Interviewer: The target is the CRISPR type III-B/RAMP module-associated protein Cmr5, from Armatimonadota.

Target sequence: MKTRAQQDMELALKLVQQVAEKYPNQDDKPRKIYGGLCHSFPVLVRTCGLCQALAFLEDKATTEKSEDERADAHRLLLDHIAKIMSKEDRGSLMATVRGGSALDYLHYTRRILSVWIYFKRFAVSILKVKNAQEAQSDAGET

Starting minibinder: SAEEAAEVALMRAYLRNSPEFSRQFWNAAQDFFHRKYYGGDGADDDGDDSEEGVYQEFLRLALRLLREFLRRQ

This is the structural model for those sequences.
Amino acid sequence: MKTRAQQDMELALKLVQQVAEKYPNQDDKPRKIYGGLCHSFPVLVRTCGLCQALAFLEDKATTEKSEDERADAHRLLLDHIAKIMSKEDRGSLMATVRGGSALDYLHYTRRILSVWIYFKRFAVSILKVKNAQEAQSDAGET
Amino acid sequence: SAEEAAEVALMRAYLRNSPEFSRQFWNAAQDFFHRKYYGGDGADDDGDDSEEGVYQEFLRLALRLLREFLRRQ
Repeated sequence: MKTRAQQDMELALKLVQQVAEKYPNQDDKPRKIYGGLCHSFPVLVRTCGLCQALAFLEDKATTEKSEDERADAHRLLLDHIAKIMSKEDRGSLMATVRGGSALDYLHYTRRILSVWIYFKRFAVSILKVKNAQEAQSDAGET
Repeated sequence: SAEEAAEVALMRAYLRNSPEFSRQFWNAAQDFFHRKYYGGDGADDDGDDSEEGVYQEFLRLALRLLREFLRRQ
């Protein structure tokens, strides 16, 4: 029988390992950008709230370019956040956050931030993307 | 502090309701996190790189943007 904390850690591990499997080179740009986002996202949530933080990610995930490594990293993170919130995709995630009650919004915010402790740890230990100093030098955006 | 909390609430209200402020905020956020995570030179970054330190630095930037925006209205 697993506690909630064990379930959260196992989910975060699974999701971050998917990034390392998809981008096995530590120099892969989407991997570095994803890791940097693991560090910046809780700061953005604390400053402007979950809805605006997700809207920022969604804006960066949306591109008309056929190939955009930065957008790929933002889409991947949004897909992982959707899985944390038990939603099928980022569209369902955004609809839930925008349309939910105040209690639902508080619940989602608390859940995201509690799981995010593990995302930050695994960004360092698995992706080898350290806080601030180890982020990719030419990625541009968070 | 109570003053800071009130100012954050005002900032968030403008972020929801003002496209112009929202655009300025997001541009500044992009530049800030680019410098924090992609600028490369830790010797020139005298801020605290912990999550709390980064949060406090970003919050100061966000509130300066709000104050400047309000002054121009």

Designer: All structures and mutation effects here are inferred from computational predictions rather than measured.

Interviewer: In the binder's third helix, L59 grazes the target's T47. What does L59E do?

Designer: It is predicted to impair binding severely, and the model finds no convincing placement for the binder. So slight a contact doesn't explain so large a loss.

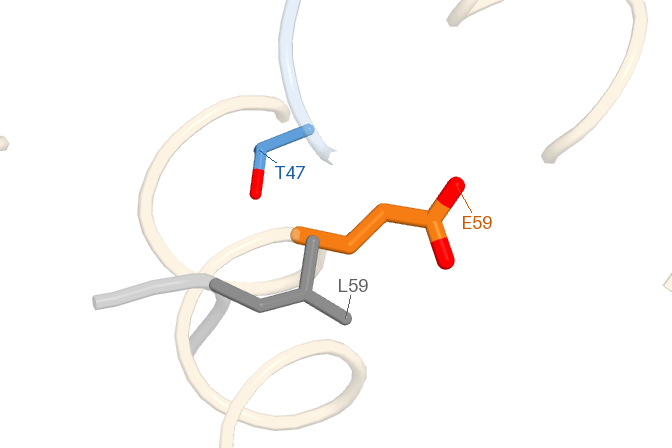
L59E beside target T47, with the old side chain gray, the new one orange and target residues blue. Dashes in these pictures mark polar contacts in a single prediction; the text goes by what most predictions agree on, which may be fewer bonds.

Interviewer: V54, on the same helix, rests against target V43. What about V54F?

Designer: Predicted affinity is far lower. Phenylalanine still meets V43, but the binder shifts: its Y37 loses target H39, and its E51 loses target P42 and R46. The ring is probably too bulky here.

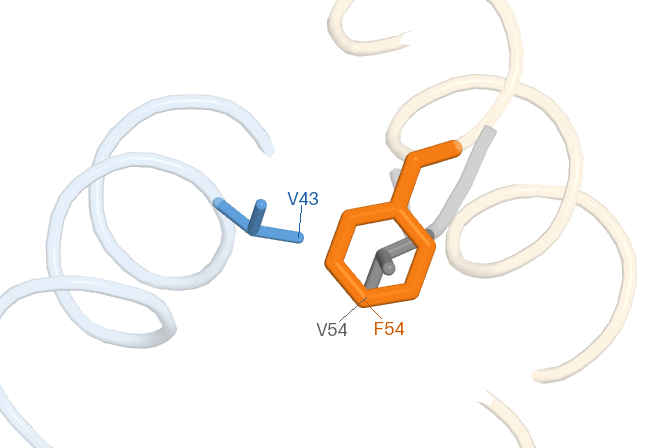
V54F with target V43.

Interviewer: That E51, also in helix 3, touches P42 and forms salt bridges with target R46 and K120. How does E51I fare?

Designer: This variant is far less likely to bind, by the model, and has no reliable bound arrangement. Isoleucine cannot pair with positive charges, which may be why.

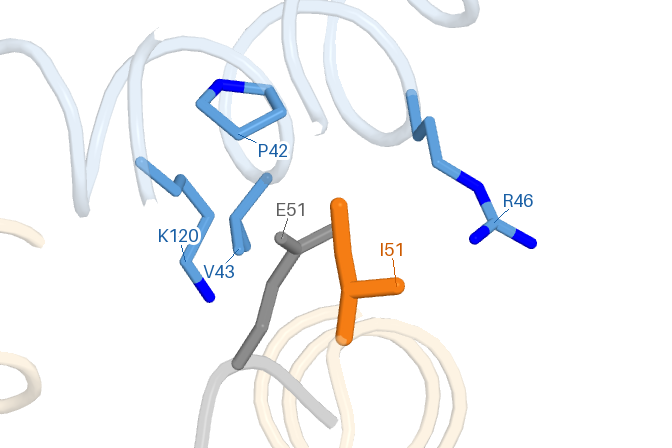
E51I with target P42, V43, R46 and K120.

Interviewer: And E51N, putting a neutral polar group in place of those salt bridges?

Designer: It is expected to reduce affinity, though less drastically. The binder moves, and asparagine makes only a hydrogen bond to target K120. Polarity seems to substitute only partly for glutamate's charge and reach.

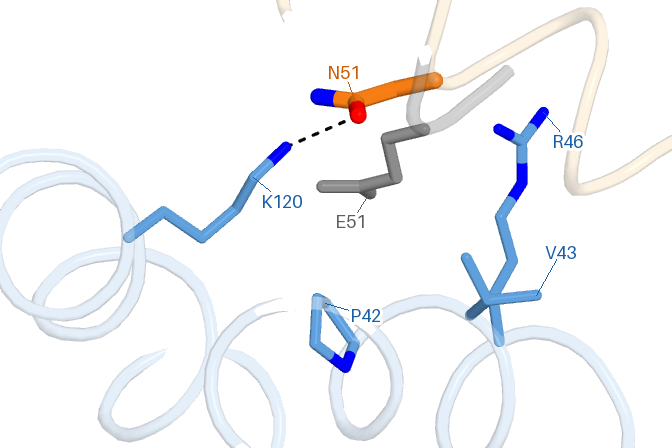
E51N with target P42, V43, R46 and K120.

Interviewer: In helix 2, binder F33 lies against target S40 and V43. What happens with F33L?

Designer: Predicted affinity drops. Leucine contacts target L44 instead, and the binder repositions, suggesting that shape matters here as well as hydrophobicity.

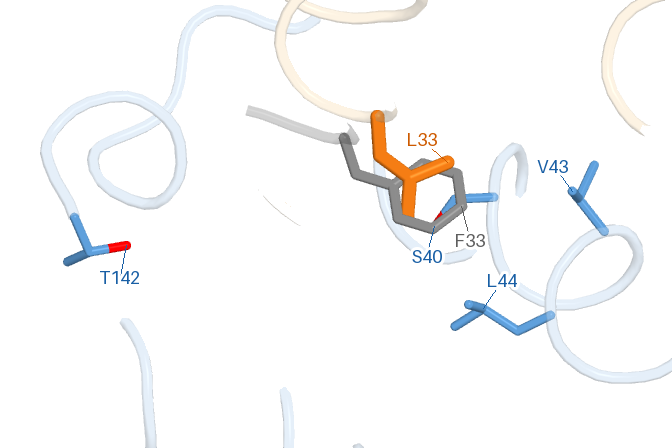
F33L with target S40, V43 and L44.

Interviewer: F58 in helix 3 covers target V43, L44 and T47. Suppose the mutation is F58E?

Designer: Binding becomes far less likely, by the model, which cannot settle on a complex. Burying a charge against this largely nonpolar patch is presumably costly.

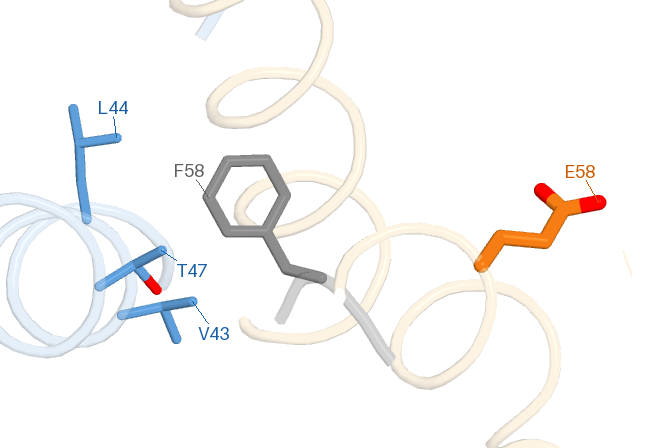
F58E laid onto the earlier pose, with target V43, L44 and T47.

Interviewer: D41 sits in a binder loop with no lasting target contact. Does D41E matter?

Designer: Predicted affinity is essentially unchanged. Glutamate keeps the charge and finds no steady partner either, so D41 stays.

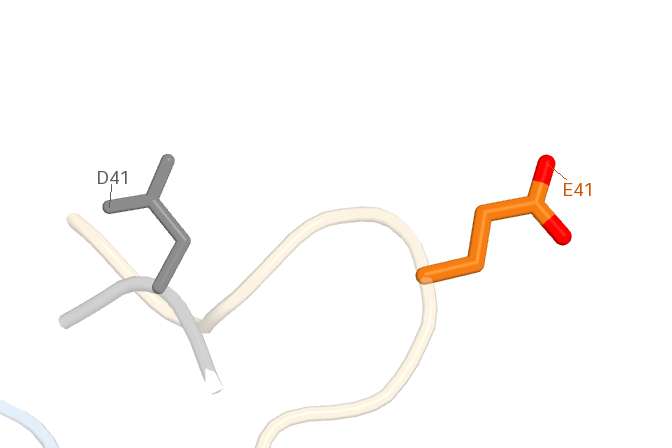
D41E, with the old binder laid onto the new pose and no target residue near enough to draw.

Interviewer: What about A62L, where the helix 3 alanine just brushes target T47?

Designer: That is predicted to impair binding. Leucine's contact with T47 is equally marginal, so the contacts offer no clear reason.

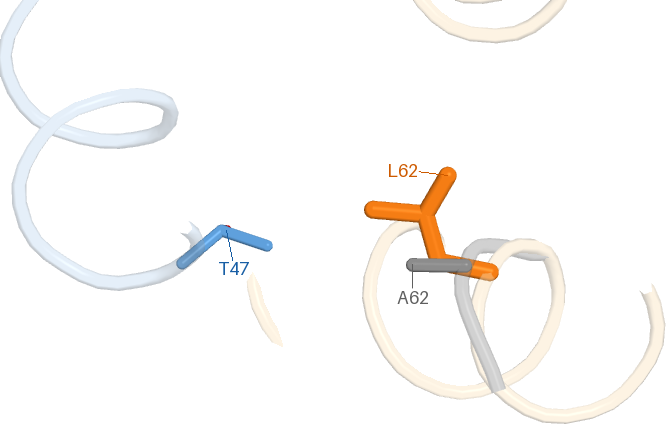
A62L beside target T47.

Interviewer: Back at binder F33, over target S40 and V43, how does F33M do?

Designer: It is expected to reduce affinity sharply, and no dependable complex emerges. A flexible chain may be a poor stand-in for a rigid, flat ring.

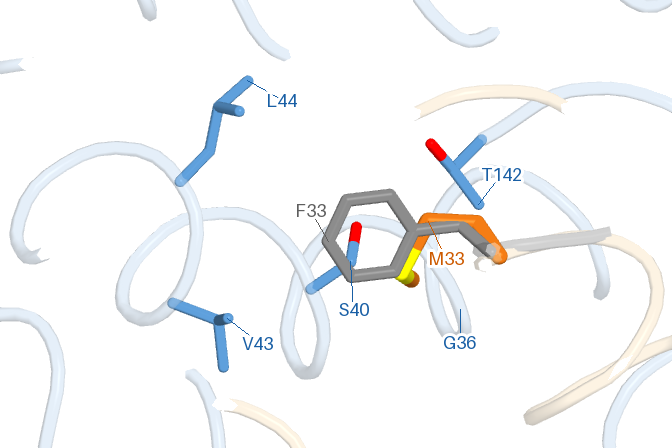
F33M laid onto the earlier pose, with target G36, S40, V43 and L44.

Interviewer: In helix 1, L15 leans on target C48. What comes of L15E?

Designer: Predicted affinity falls steeply, and the binder's placement becomes uncertain. A carboxylate probably suits this nonpolar contact poorly.

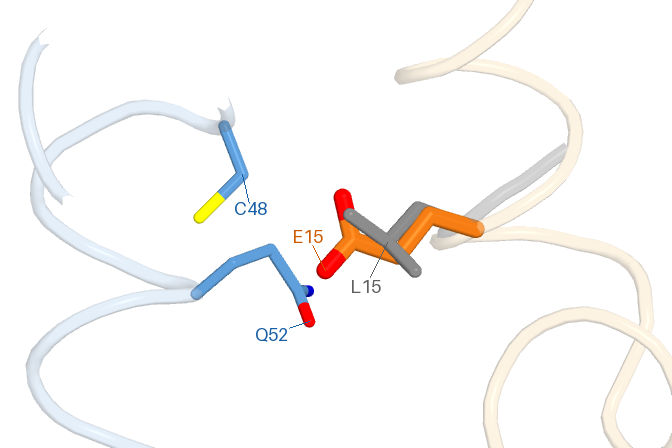
L15E laid onto the earlier pose, with target C48 and Q52.

Interviewer: And L15Y, offering target C48 an aromatic ring in place of leucine?

Designer: It too is far less likely to bind, by the model, with no well-defined docking. Together, the two variants suggest that the site needs a nonpolar side chain of moderate size.

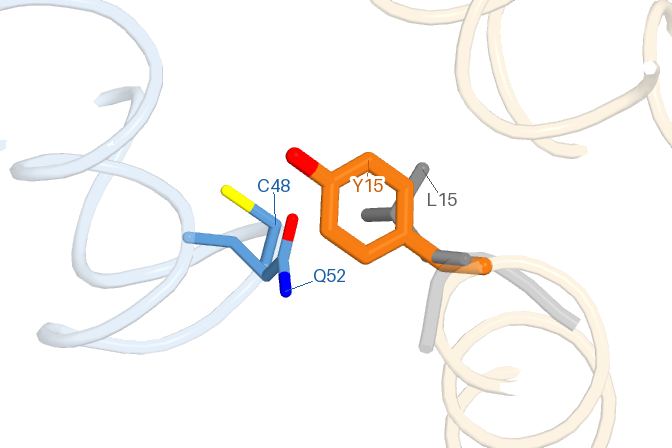
L15Y laid onto the earlier pose, with target C48 and Q52.

Interviewer: D49, in the binder loop before helix 3, touches target A132. What does D49N do to the starting design?

Designer: It is predicted to improve binding, giving the best design so far. Asparagine keeps A132 and adds target Q136. The binder shifts, bringing its Y38 against target I33, while its E51 gives up target P42 and R46. Removing a charge may help this very acidic loop settle against the target.

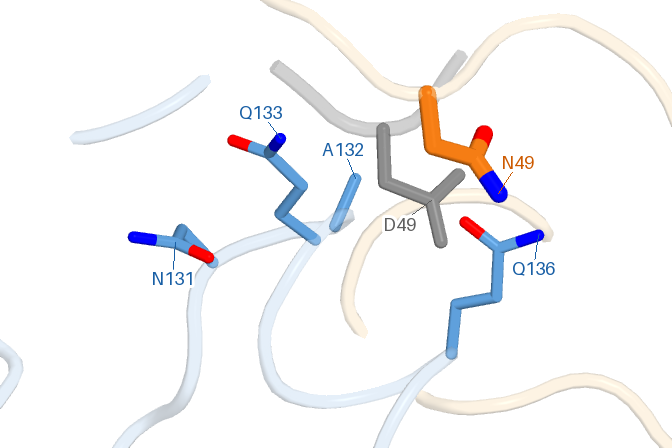
D49N with target N131, A132, Q133 and Q136.

Interviewer: With D49N carried forward, W26 in helix 2 contacts target L44 and F56. What about adding W26F?

Designer: Predicted affinity is higher, so this becomes the best design so far. Phenylalanine nestles against target A55, F56 and D59. Binder A29 and Q30 gain contact with F56, and binder N27 takes over from Q30 in hydrogen bonding to target K60, although L15 leaves target C48. The smaller ring seems to let the helix lie closer.

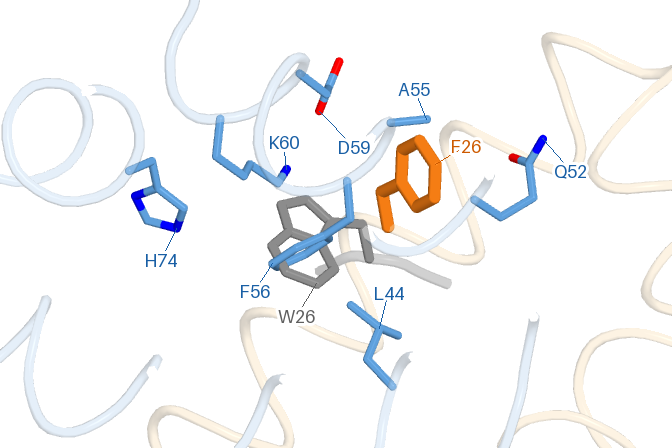
W26F with target L44, A55, F56, D59 and K60.

Interviewer: Both mutations are now in place. Y55 in helix 3 spans target V43, R46 and T47. How does Y55M compare?

Designer: It is expected to reduce affinity greatly. Methionine keeps V43 and R46 but misses T47. Elsewhere, binder F25, H34 and Y37 lose their respective contacts with target C48, R70 and G36. The broad tyrosine ring may steady the interface well beyond its own site.

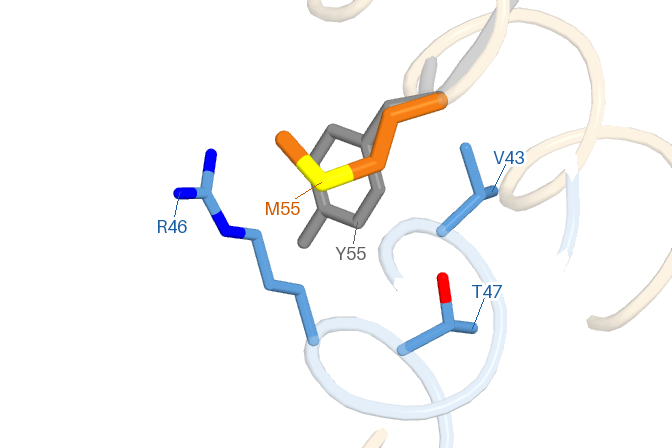
Y55M with target V43, R46 and T47.

Interviewer: R16 in helix 1 only skims target Q52. What follows from R16A?

Designer: The variant is about as likely to bind, by the model, and isn't kept. Alanine also skims Q52, so the long charged side chain apparently adds little.

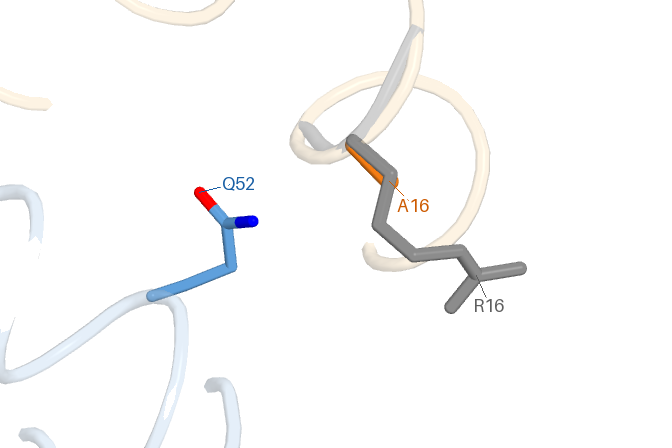
R16A beside target Q52.

Interviewer: N27 in helix 2 has that hydrogen bond to target K60. What does N27Y do?

Designer: Predicted affinity is lower than for the best design so far. Tyrosine makes no consistent target contact, and its ring may be too large to engage K60 from here.

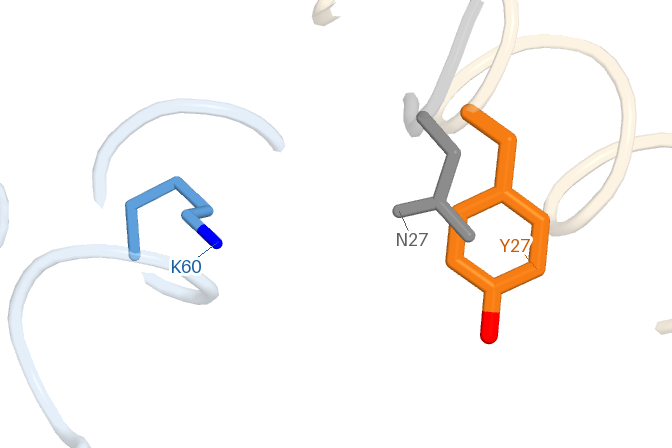
N27Y beside target K60.

Interviewer: And N27S, swapping the same hydrogen-bonding asparagine for serine?

Designer: Predicted affinity holds about level, and N27 stays. Serine only just reaches target K60, so a small polar residue may suffice without a firm hydrogen bond.

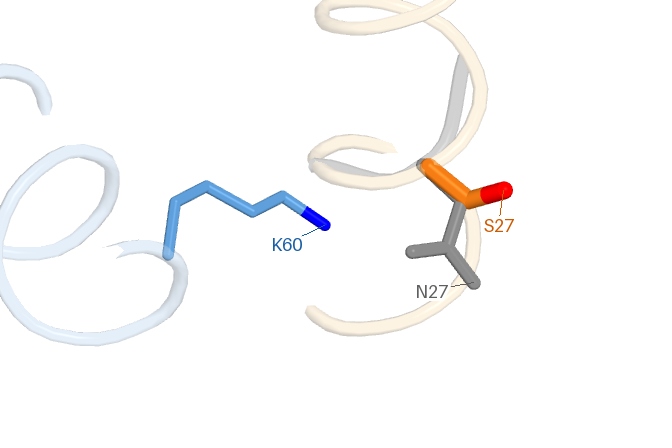
N27S beside target K60.

Interviewer: What if the partner of target K60 becomes methionine, in N27M?

Designer: That is predicted to impair binding. Methionine finds no stable partner. Binder H34 loses its hydrogen bond to target R70, and contact with target G36 passes from binder Y37 to Y38. Larger, less polar residues seem unsuited to position 27.

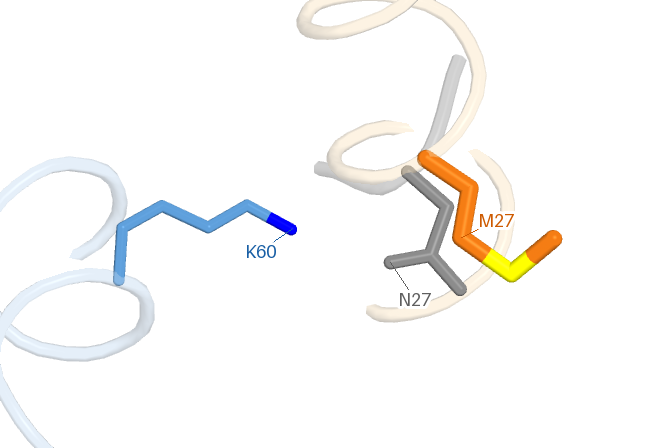
N27M beside target K60.

Interviewer: Binder F33 still sits against target S40 and V43. What does F33Y, adding a hydroxyl, do?

Designer: Predicted affinity is far lower, and the model cannot place the binder with any certainty. There may be no room or partner for the hydroxyl. With the leucine and methionine variants, this points to a site closely matched to phenylalanine.

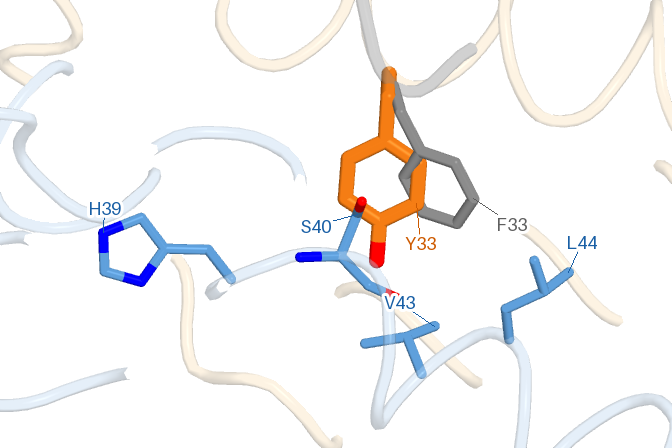
F33Y laid onto the earlier pose, with target H39, S40, V43 and L44.

Interviewer: Which design comes out best overall?

Designer: The one carrying D49N and W26F. By the model, it is far more likely to bind than the starting design, and its interface is confidently predicted.

Final sequence: SAEEAAEVALMRAYLRNSPEFSRQFFNAAQDFFHRKYYGGDGADDDGDNSEEGVYQEFLRLALRLLREFLRRQ

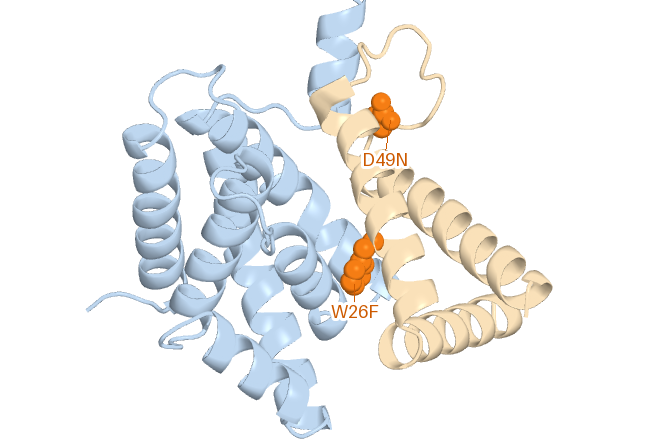
The final complex, with the target pale blue, the binder pale orange and the D49N and W26F side chains as orange spheres.

Interviewer: So what does this target want from a binder?

Designer: The predictions favor an aromatic core of binder F33, Y55 and F58 around target V43, extending to S40, L44 and T47. They prefer phenylalanine to tryptophan at position 26, against target F56, and asparagine to aspartate at 49, near target A132 and Q136. They also favor glutamate at 51 to pair with target K120, a small polar residue at 27 near target K60, and modest aliphatic side chains at 15 and 54. Binder R12, Y37 and E52 make further modelled contacts, but no variant tests them.

The changes to avoid, going by the predictions, are glutamate at 15, 58 or 59, extra bulk at 15, 27, 54 or 62, and losing the charge at 51 or the ring at 55. At 33, even conservative replacements for phenylalanine are expected to reduce affinity.